Editing a minibinder against a DUF3795 domain-containing protein

Our target was a DUF3795 domain-containing protein from Chloroflexota.

Target sequence: MSKGQQWGGFDLMDKLEEVTHCGMYCSLCAGRRRIPEQAYQLRETLRQEGYDRGYYDIPGLETVFNAFGEGLNLLANQPCPGCCAGGGNPGFAIRACALERRVYACPLCAEYPCARLAILKNYPLRAADGQRIHVIGINQWADEQEERAKCGFTYADIFWPEET

Starting binder sequence: NSMSLEEFEKKFRELAEKAEKLGQESLAEEAREAIRSISDDEYGQKQRRILAENLGMDEADFKEYLQVIINSLEWDLKQAEKKAQ

Predicted complex (target, then binder):
């Protein structure tokens, strides 16, 4: 358990580490917080039912189960360390641009939103978050995302809210 | 989603009012900002022009953009309602 740190500046630094260079909040990423638990639970249920010792009523599963199990182990045991710690796709051009321009996050750039962000038309939540960061600033925005995280939100909750 | 921009604006006004009644001023302001992005004034026209020209968003893309803001606000307000109970 981390302790002993002064209020204000250190608490702000901790939250900024959760903000990616492209303008997302790592604590809201399902790959960091939700998927590892779900993978663990699924893995344990499969073991309890004996799937790892052979199929159960699903022809063909036995030929792929080892690879599937390896995938479950990776998801359960190696949650994403966060964008600033080297997680995610290192080749993501928006992150590379922010780093080159020495802007902590793309939405803080004076040119935001620029034509380099054309891919965001396919990711409207990222466009909406970027606009909010640009309007209210990164500190207040990070506080809002941390509150969402405490309530259990992940980005998966927005893309498929109730269609399943 | 086949909602018109007028229907989106009406929805955001409902969300802003709900947020205000729950004491969620930051959520209310987020809804109001979305309303401003739809408006016919200089600010709204500029925001839509930037999204269209720089991000390549057509009308359907903009509506999807508005829809994810609605979904986010509804999620946040649902949590606020639970805490108020």
């Amino acid at each position: 358990m981390s302790k002993g740190q002064q209020w204000g500046g250190f608490d702000l630094m901790d939250k900024l580490e959760e903000v990616t260079h492209c303008g997302m909040y790592c604590s809201l990423c399902a790959g960091r917080r939700r998927i590892p638990e779900q993978a663990y639970q699924l893995r344990e249920t499969l073991r309890q039912e004996g799937y790892d010792r052979g199929y159960y009523d699903i022809p063909g599963l036995e030929t792929v189960f080892n690879a599937f199990g390896e995938g479950l182990n990776l998801l359960a045991n190696q949650p994403c360390p966060g964008c600033c710690a080297g997680g995610g796709n290192p080749g993501f051009a928006i992150r590379a641009c922010a780093l080159e321009r020495r802007v902590y996050a793309c939405p803080l750039c004076a040119e935001y939103p620029c034509a380099r962000l054309a891919i965001l038309k396919n990711y409207p939540l990222r466009a909406a978050d970027g606009q909010r960061i640009h309007v209210i600033g990164i500190n207040q925005w990070a506080d809002e995302q941390e509150e969402r995280a405490k309530c259990g939100f992940t980005y998966a909750d927005i893309f498929w809210p109730e269609e399943t | 989603n086949s909602m018109s921009l007028e229907e989106f604006e009406k929805k955001f006004r409902e969300l802003a009012e709900k947020a205000e009644k729950l004491g969620q001023e930051s959520l209310a302001e987020e809804a109001r900002e979305a309303i401003r992005s739809i408006s016919d004034d200089e600010y709204g026209q500029k925001q839509r022009r930037i999204l269209a020209e720089n991000l390549g968003m057509d009308e359907a893309d903009f509506k999807e953009y508005l829809q994810v803001i609605i979904n986010s606000l509804e999620w946040d307000l649902k949590q606020a309602e639970k805490k108020a109970q």

Every structure and every effect of an edit described here was inferred by computation, and none was measured.

We began with Ser72→Gln, in the binder's fourth helix, and predicted affinity stayed about level. Serine had made a hydrogen bond to the target's Arg148, whereas the longer glutamine lay against Arg148, Phe153 and Ile158. Broader contact apparently made up for the lost bond, and we kept the starting design.

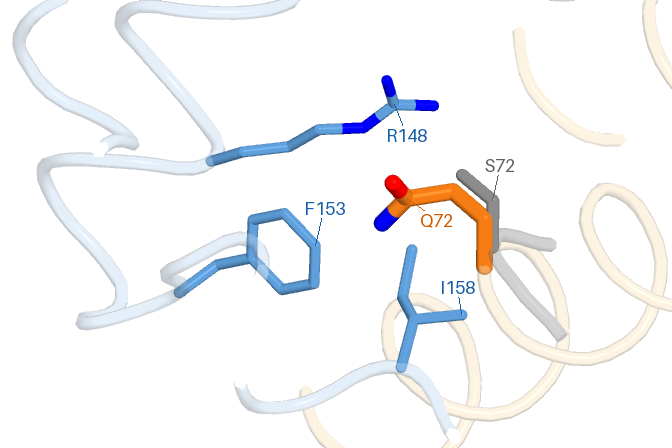
Ser72→Gln beside the target's Arg148, Phe153 and Ile158, with the old side chain gray, the new one orange and target residues blue. The close-ups each come from a single predicted structure, whose polar contacts are dashed; the description keeps to bonds found in a majority of the models.

In the variant with Asn54→Thr and Val68→Ala, the modelled bond with the target was weaker. Asn54, in the third helix, had touched the target's Pro113 and Cys114 and hydrogen-bonded to the Pro113 backbone, while Val68, in the fourth, had rested on Pro124 and Leu125. Both replacements have less reach, but the variant could not be placed reliably, and neither edit can be singled out.

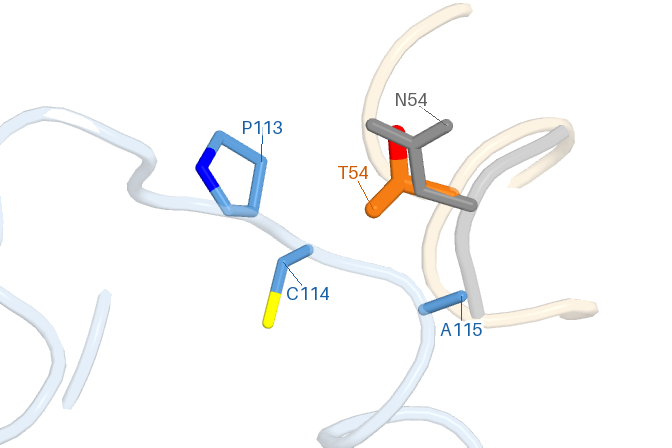
Asn54→Thr with the target's Pro113, Cys114 and Ala115.

Following Glu30→Val and Val68→Ile, the target was predicted to be bound about as well as before. In the second helix, valine still touched the target's Arg132, but gave up both a salt bridge to it and an awkward closeness to the acidic Glu144. Isoleucine kept the Pro124 and Leu125 contacts and added Ile158. Gains and losses may have cancelled, and the starting design stayed.

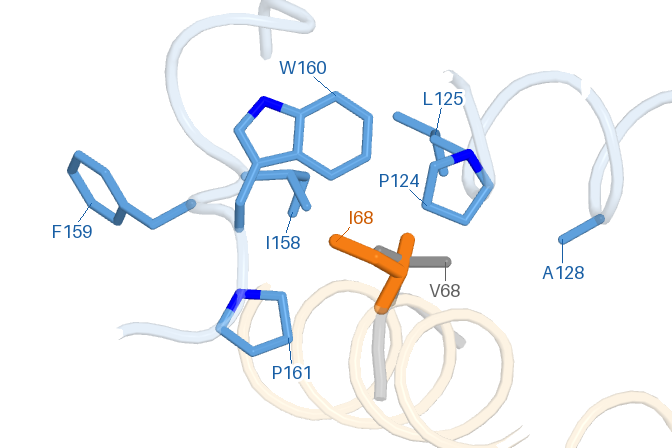
Val68→Ile among the target's Pro124, Leu125 and Ile158.

When we introduced Met57→Ile, we saw looser predicted binding. This loop methionine had lain along the target's Lys121. A flexible side chain may follow the lysine's hydrocarbon stem better than a branched one, although without a dependable structure for the variant, that remained a guess.

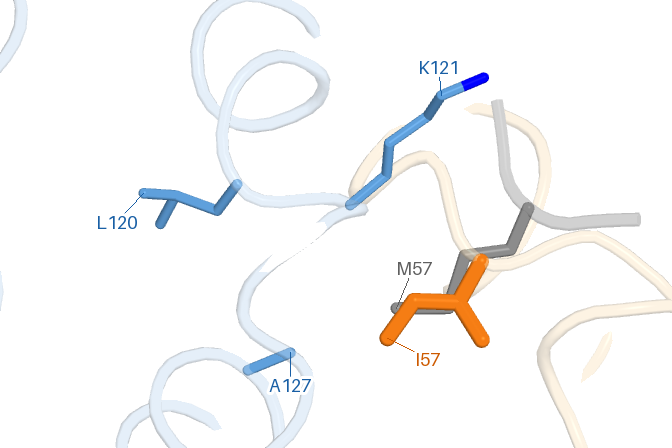
Met57→Ile near the target's Leu120, Lys121 and Ala127.

Trp75→Val, in the fourth helix, fell far short of the best design so far in predicted binding. The tryptophan had covered the target's Cys151, Gly152 and Phe153. No trustworthy arrangement emerged for valine, which is probably much too small to replace that broad, flat ring.

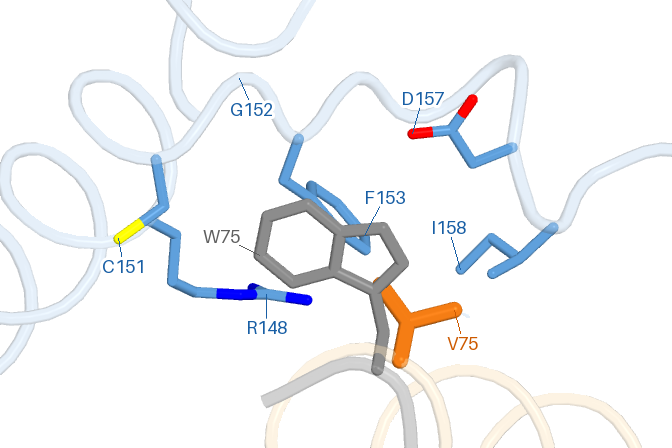
Trp75→Val by the target's Cys151, Gly152 and Phe153.

The verdict on Ser26→Asp with Leu55→Asn was greatly reduced predicted binding. Ser26, in the second helix, had hydrogen-bonded to the target's Arg132 and Glu144, and Leu55, in the third, had touched Leu117. The variant's placement was uncertain. An acid near Glu144 could have hurt, as could a polar amide against leucine.

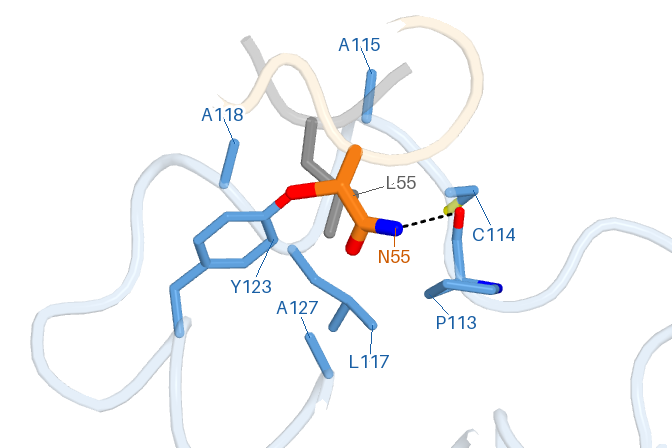
Leu55→Asn near the target's Leu117, Ala118 and Ala127.

For the Gln47→Ser variant, computed affinity hardly moved. This third-helix glutamine had formed a hydrogen bond with the target's Gln131, and the shorter serine made no consistent contact. That bond seemed to contribute little, though the edit offered no reason to switch.

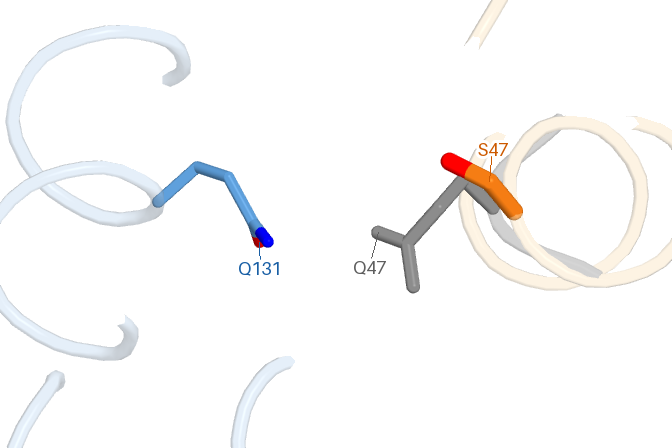
Gln47→Ser opposite the target's Gln131.

In the Ser26→Met variant, the predicted association was weaker than in the best design so far. Methionine's side chain cannot reproduce serine's hydrogen bonds to the target's Arg132 and Glu144, and it needs more room. Either might have mattered, but the modelled complex was too uncertain to say.

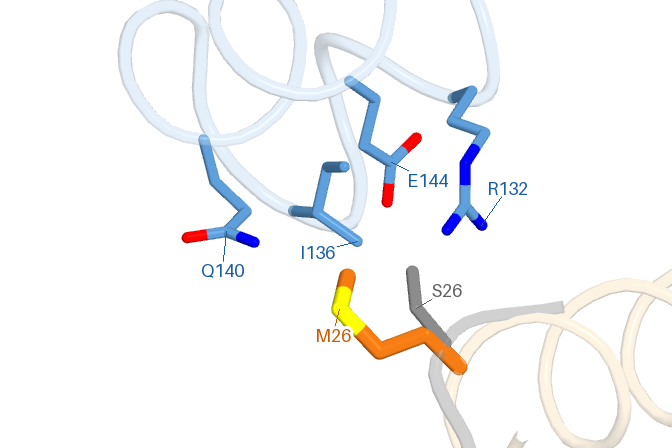
Ser26→Met beside the target's Arg132 and Glu144.

Following Glu30→Arg, the target was predicted to be bound better, and we carried the edit forward. Glutamate had paired with the target's Arg132 but sat close to Glu144. Arginine still leaned on Arg132 and formed a salt bridge with Asp129, although it came near the positive charges of both Arg132 and Arg148. Escaping Glu144 and reaching Asp129 may have helped, but so mixed a set of contacts did not settle the reason.

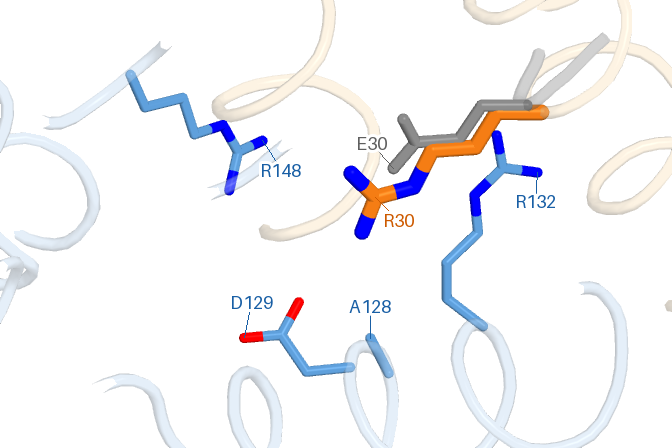
Glu30→Arg among the target's Asp129, Arg132 and Arg148.

When we added Leu55→Phe, we saw tighter predicted binding, and this became the best design so far. Leucine had touched only the target's Leu117, while the ring also reached Leu120, Ala127 and Gln131, probably filling a largely nonpolar hollow more completely. Next door, the binder's Asn54 traded its hydrogen bond to Pro113 for a backbone-to-backbone bond with Ala118. The binder's Ser26 lost a hydrogen bond to Arg132.

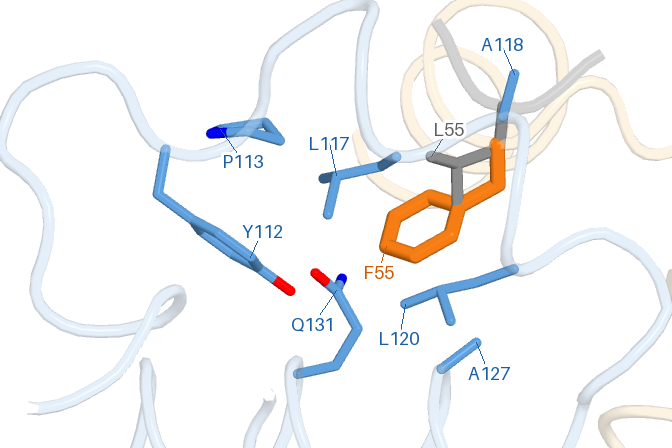
Leu55→Phe with the target's Leu117, Leu120, Ala127 and Gln131.

Arg30→Leu together with Gln79→Met roughly matched the best design so far in predicted binding, and was not adopted. Leucine kept the contact with the target's Arg132 without the charge repulsion, and methionine, in the fourth helix, touched Cys151 as glutamine had. Arg30's bridge to Asp129 was already absent from the Phe55 design, so a positive charge here looked dispensable.

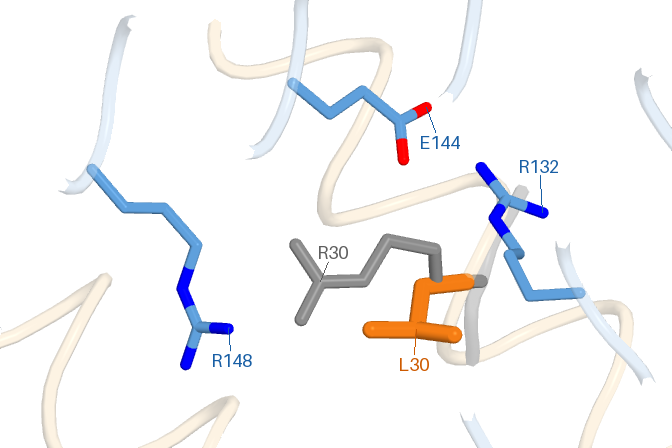
Arg30→Leu near the target's Arg132, Glu144 and Arg148.

The verdict on Arg30→Lys with Ile50→Leu was sharply reduced predicted binding. Lysine lost the contact with the target's Arg132 yet stayed near the like-charged Arg148, and leucine, in the third helix, failed to hold isoleucine's contact with Pro113. The whole binder shifted, giving up contacts with Gln131, Lys121 and Cys151. Two conservative-looking edits had moved the interface, and we could not separate their effects.

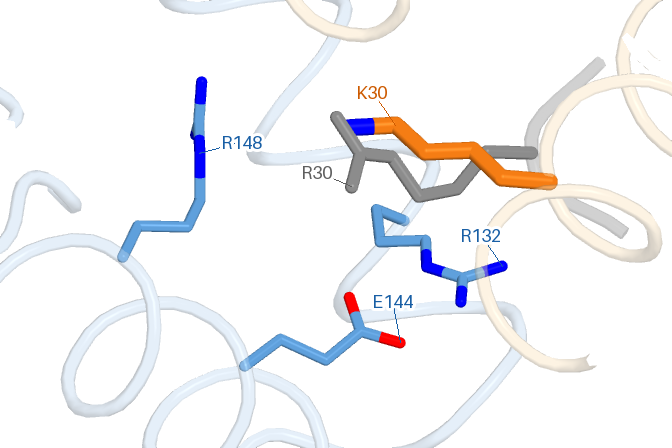
Arg30→Lys near the target's Arg132, Glu144 and Arg148.

For the Tyr65→Ser variant, predicted affinity fell. The tyrosine, in the fourth helix, had rested on the target's Ala127 and Ala128, whereas serine only grazed Pro124. The binder's Phe55 also lost touch with Leu120 and Gln131, and new contacts elsewhere did not compensate. The ring probably both covered the small alanines and supported the neighbouring packing.

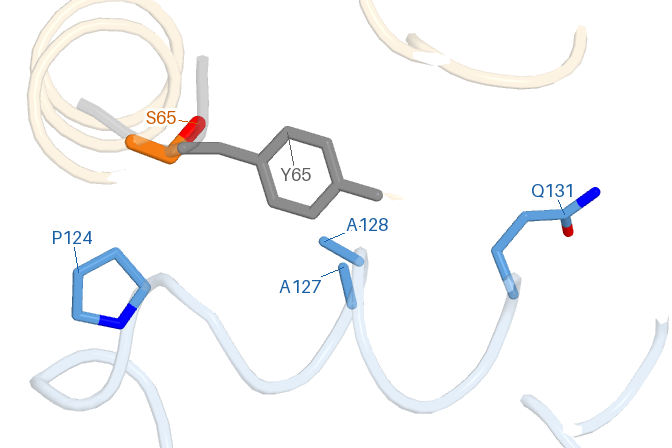
Tyr65→Ser facing the target's Pro124, Ala127 and Ala128.

In the variant with Phe55→Tyr and Trp75→Tyr, the computed bond with the target was weaker. Tyr55 gained a hydrogen bond to the target's Tyr112 but lost Gln131. Tyr75 bonded to the Phe153 backbone and touched Phe153 and Asp157, but left Cys151 and Gly152. The added hydrogen bonds apparently did not repay the lost coverage, though we could not tell which ring mattered more.

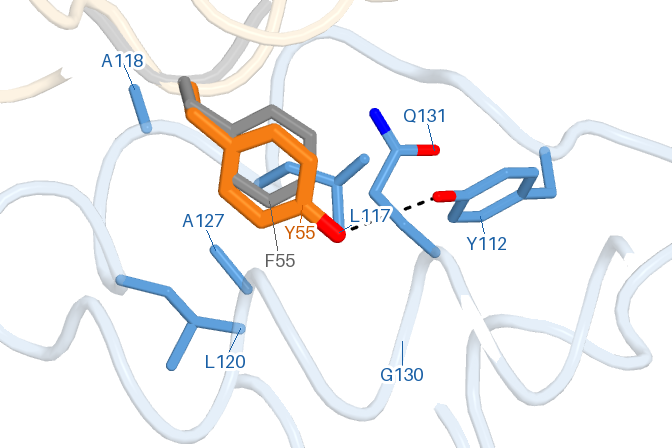
Phe55→Tyr among the target's Tyr112, Leu117, Leu120 and Ala127.

Following Phe55→Val, the target was predicted to be bound far less well. Valine touched the target's Leu117, Leu120 and Lys121, but not Ala127 or Gln131, and the binder's Asn54 returned from Ala118 to its earlier Pro113 hydrogen bond. Being nonpolar was evidently not enough here, and size and shape seemed to count as well.

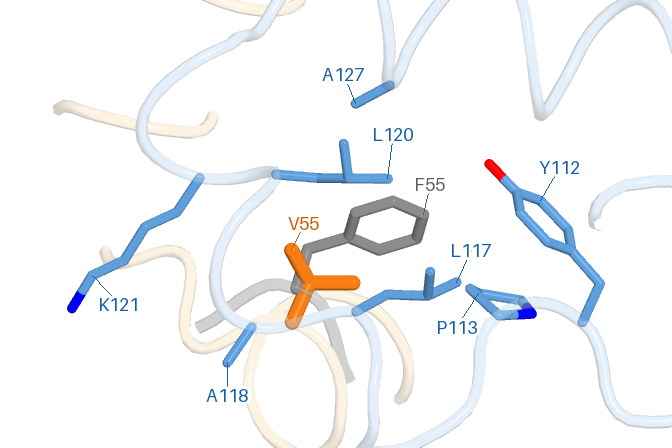
Phe55→Val with the target's Leu117, Leu120, Lys121 and Ala127.

When we introduced Asp61→Glu, predicted binding held steady. This fourth-helix aspartate had lain against the target's Lys121, and the longer glutamate merely brushed Lys121 and Asn122, while the backbone of the binder's Gly56 picked up a hydrogen bond to Lys121. Either acid seemed acceptable, and we kept aspartate.

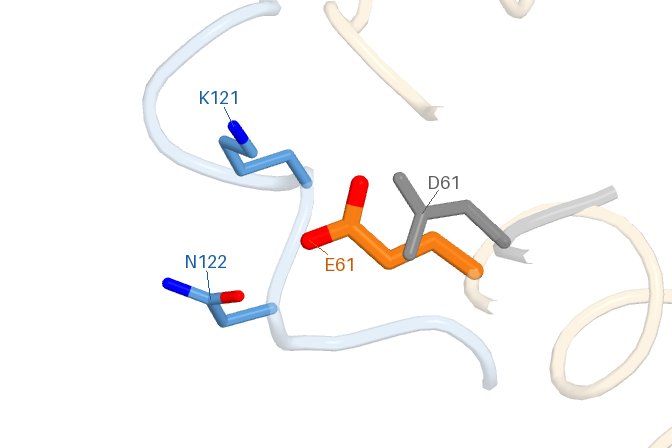
Asp61→Glu beside the target's Lys121 and Asn122.

Ile50→Val combined with Ser72→Asp underperformed the best design so far in predicted binding. Valine still touched the target's Pro113. Aspartate turned serine's hydrogen bond with Arg148 into a salt bridge, but brought its charge close to Asp129, and the binder's Gln79 slipped off Cys151. Repulsion may have outweighed the bridge, although the smaller valine could also have cost something.

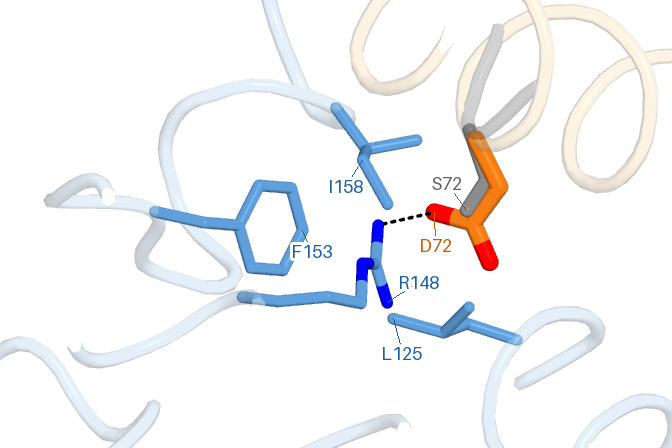
Ser72→Asp near the target's Arg148, Phe153 and Ile158.

The verdict on Arg30→Gln with Ser72→Tyr was improved predicted binding, and both edits were kept. Glutamine stayed against the target's Arg132 without the like-charge conflict. Tyrosine replaced serine's bond to Arg148 with one to Asp129, and spread its ring across Asp129, Arg148, Phe153 and Ile158. Elsewhere, the binder's Asp61 gained a salt bridge to Lys121, while Ser26 lost its bond to Glu144 and Ile69 its contact with Ala128. Both edits made chemical sense, but neither was tested alone, so the credit belonged to the pair.

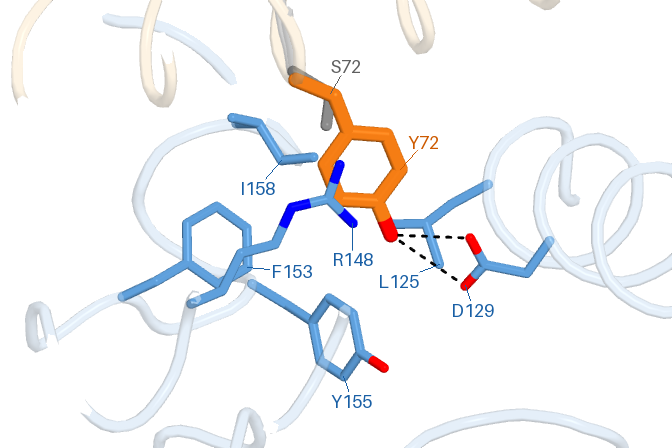
Ser72→Tyr among the target's Asp129, Arg148, Phe153 and Ile158.

That was the best design overall. It differed from the start by Glu30→Gln, Leu55→Phe and Ser72→Tyr, and was predicted to bind far better, with a confidently modelled interface.

Final binder sequence: NSMSLEEFEKKFRELAEKAEKLGQESLAEQAREAIRSISDDEYGQKQRRILAENFGMDEADFKEYLQVIINYLEWDLKQAEKKAQ

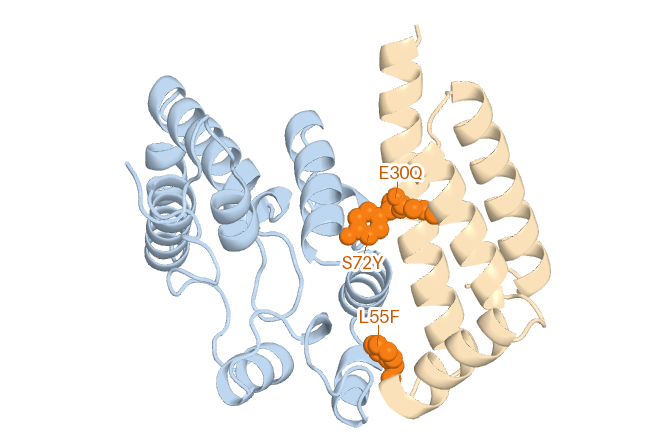
The final complex, with the target pale blue, the binder pale orange and the side chains that differ from the start as orange spheres.

So what did this target want? Above all, the predictions favored large rings on its nonpolar patches: the binder's Phe55 against Leu117, Leu120 and Ala127, Tyr65 over Ala127 and Ala128, and Trp75 across Cys151 to Phe153. Shrinking any of them hurt. They also favored Tyr72, which offered the target's Asp129 a hydrogen bond while covering Phe153 and Ile158, at least alongside a neutral Gln30 against Arg132.

Around those rings, the predictions supported keeping the binder's Met57 by the target's Lys121 and a small, polar Ser26, even though that serine's hydrogen bonds did not last. On evidence from paired edits only, they favored Ile50 and Asn54 by Pro113, and valine or isoleucine at 68 on Pro124 and Leu125. Binder positions 47, 61 and 79 tolerated the edits tried. The salt bridges from the binder's Asp76 to Arg148 and Lys83 to Glu147 persisted but were never tested.

Finally, the predictions argued against trading ring coverage for hydrogen bonds, and for care with charge near the target's Asp129, Arg132, Glu144 and Arg148. Acids and bases lay so close together there that a charge drawn to one could be repelled by another.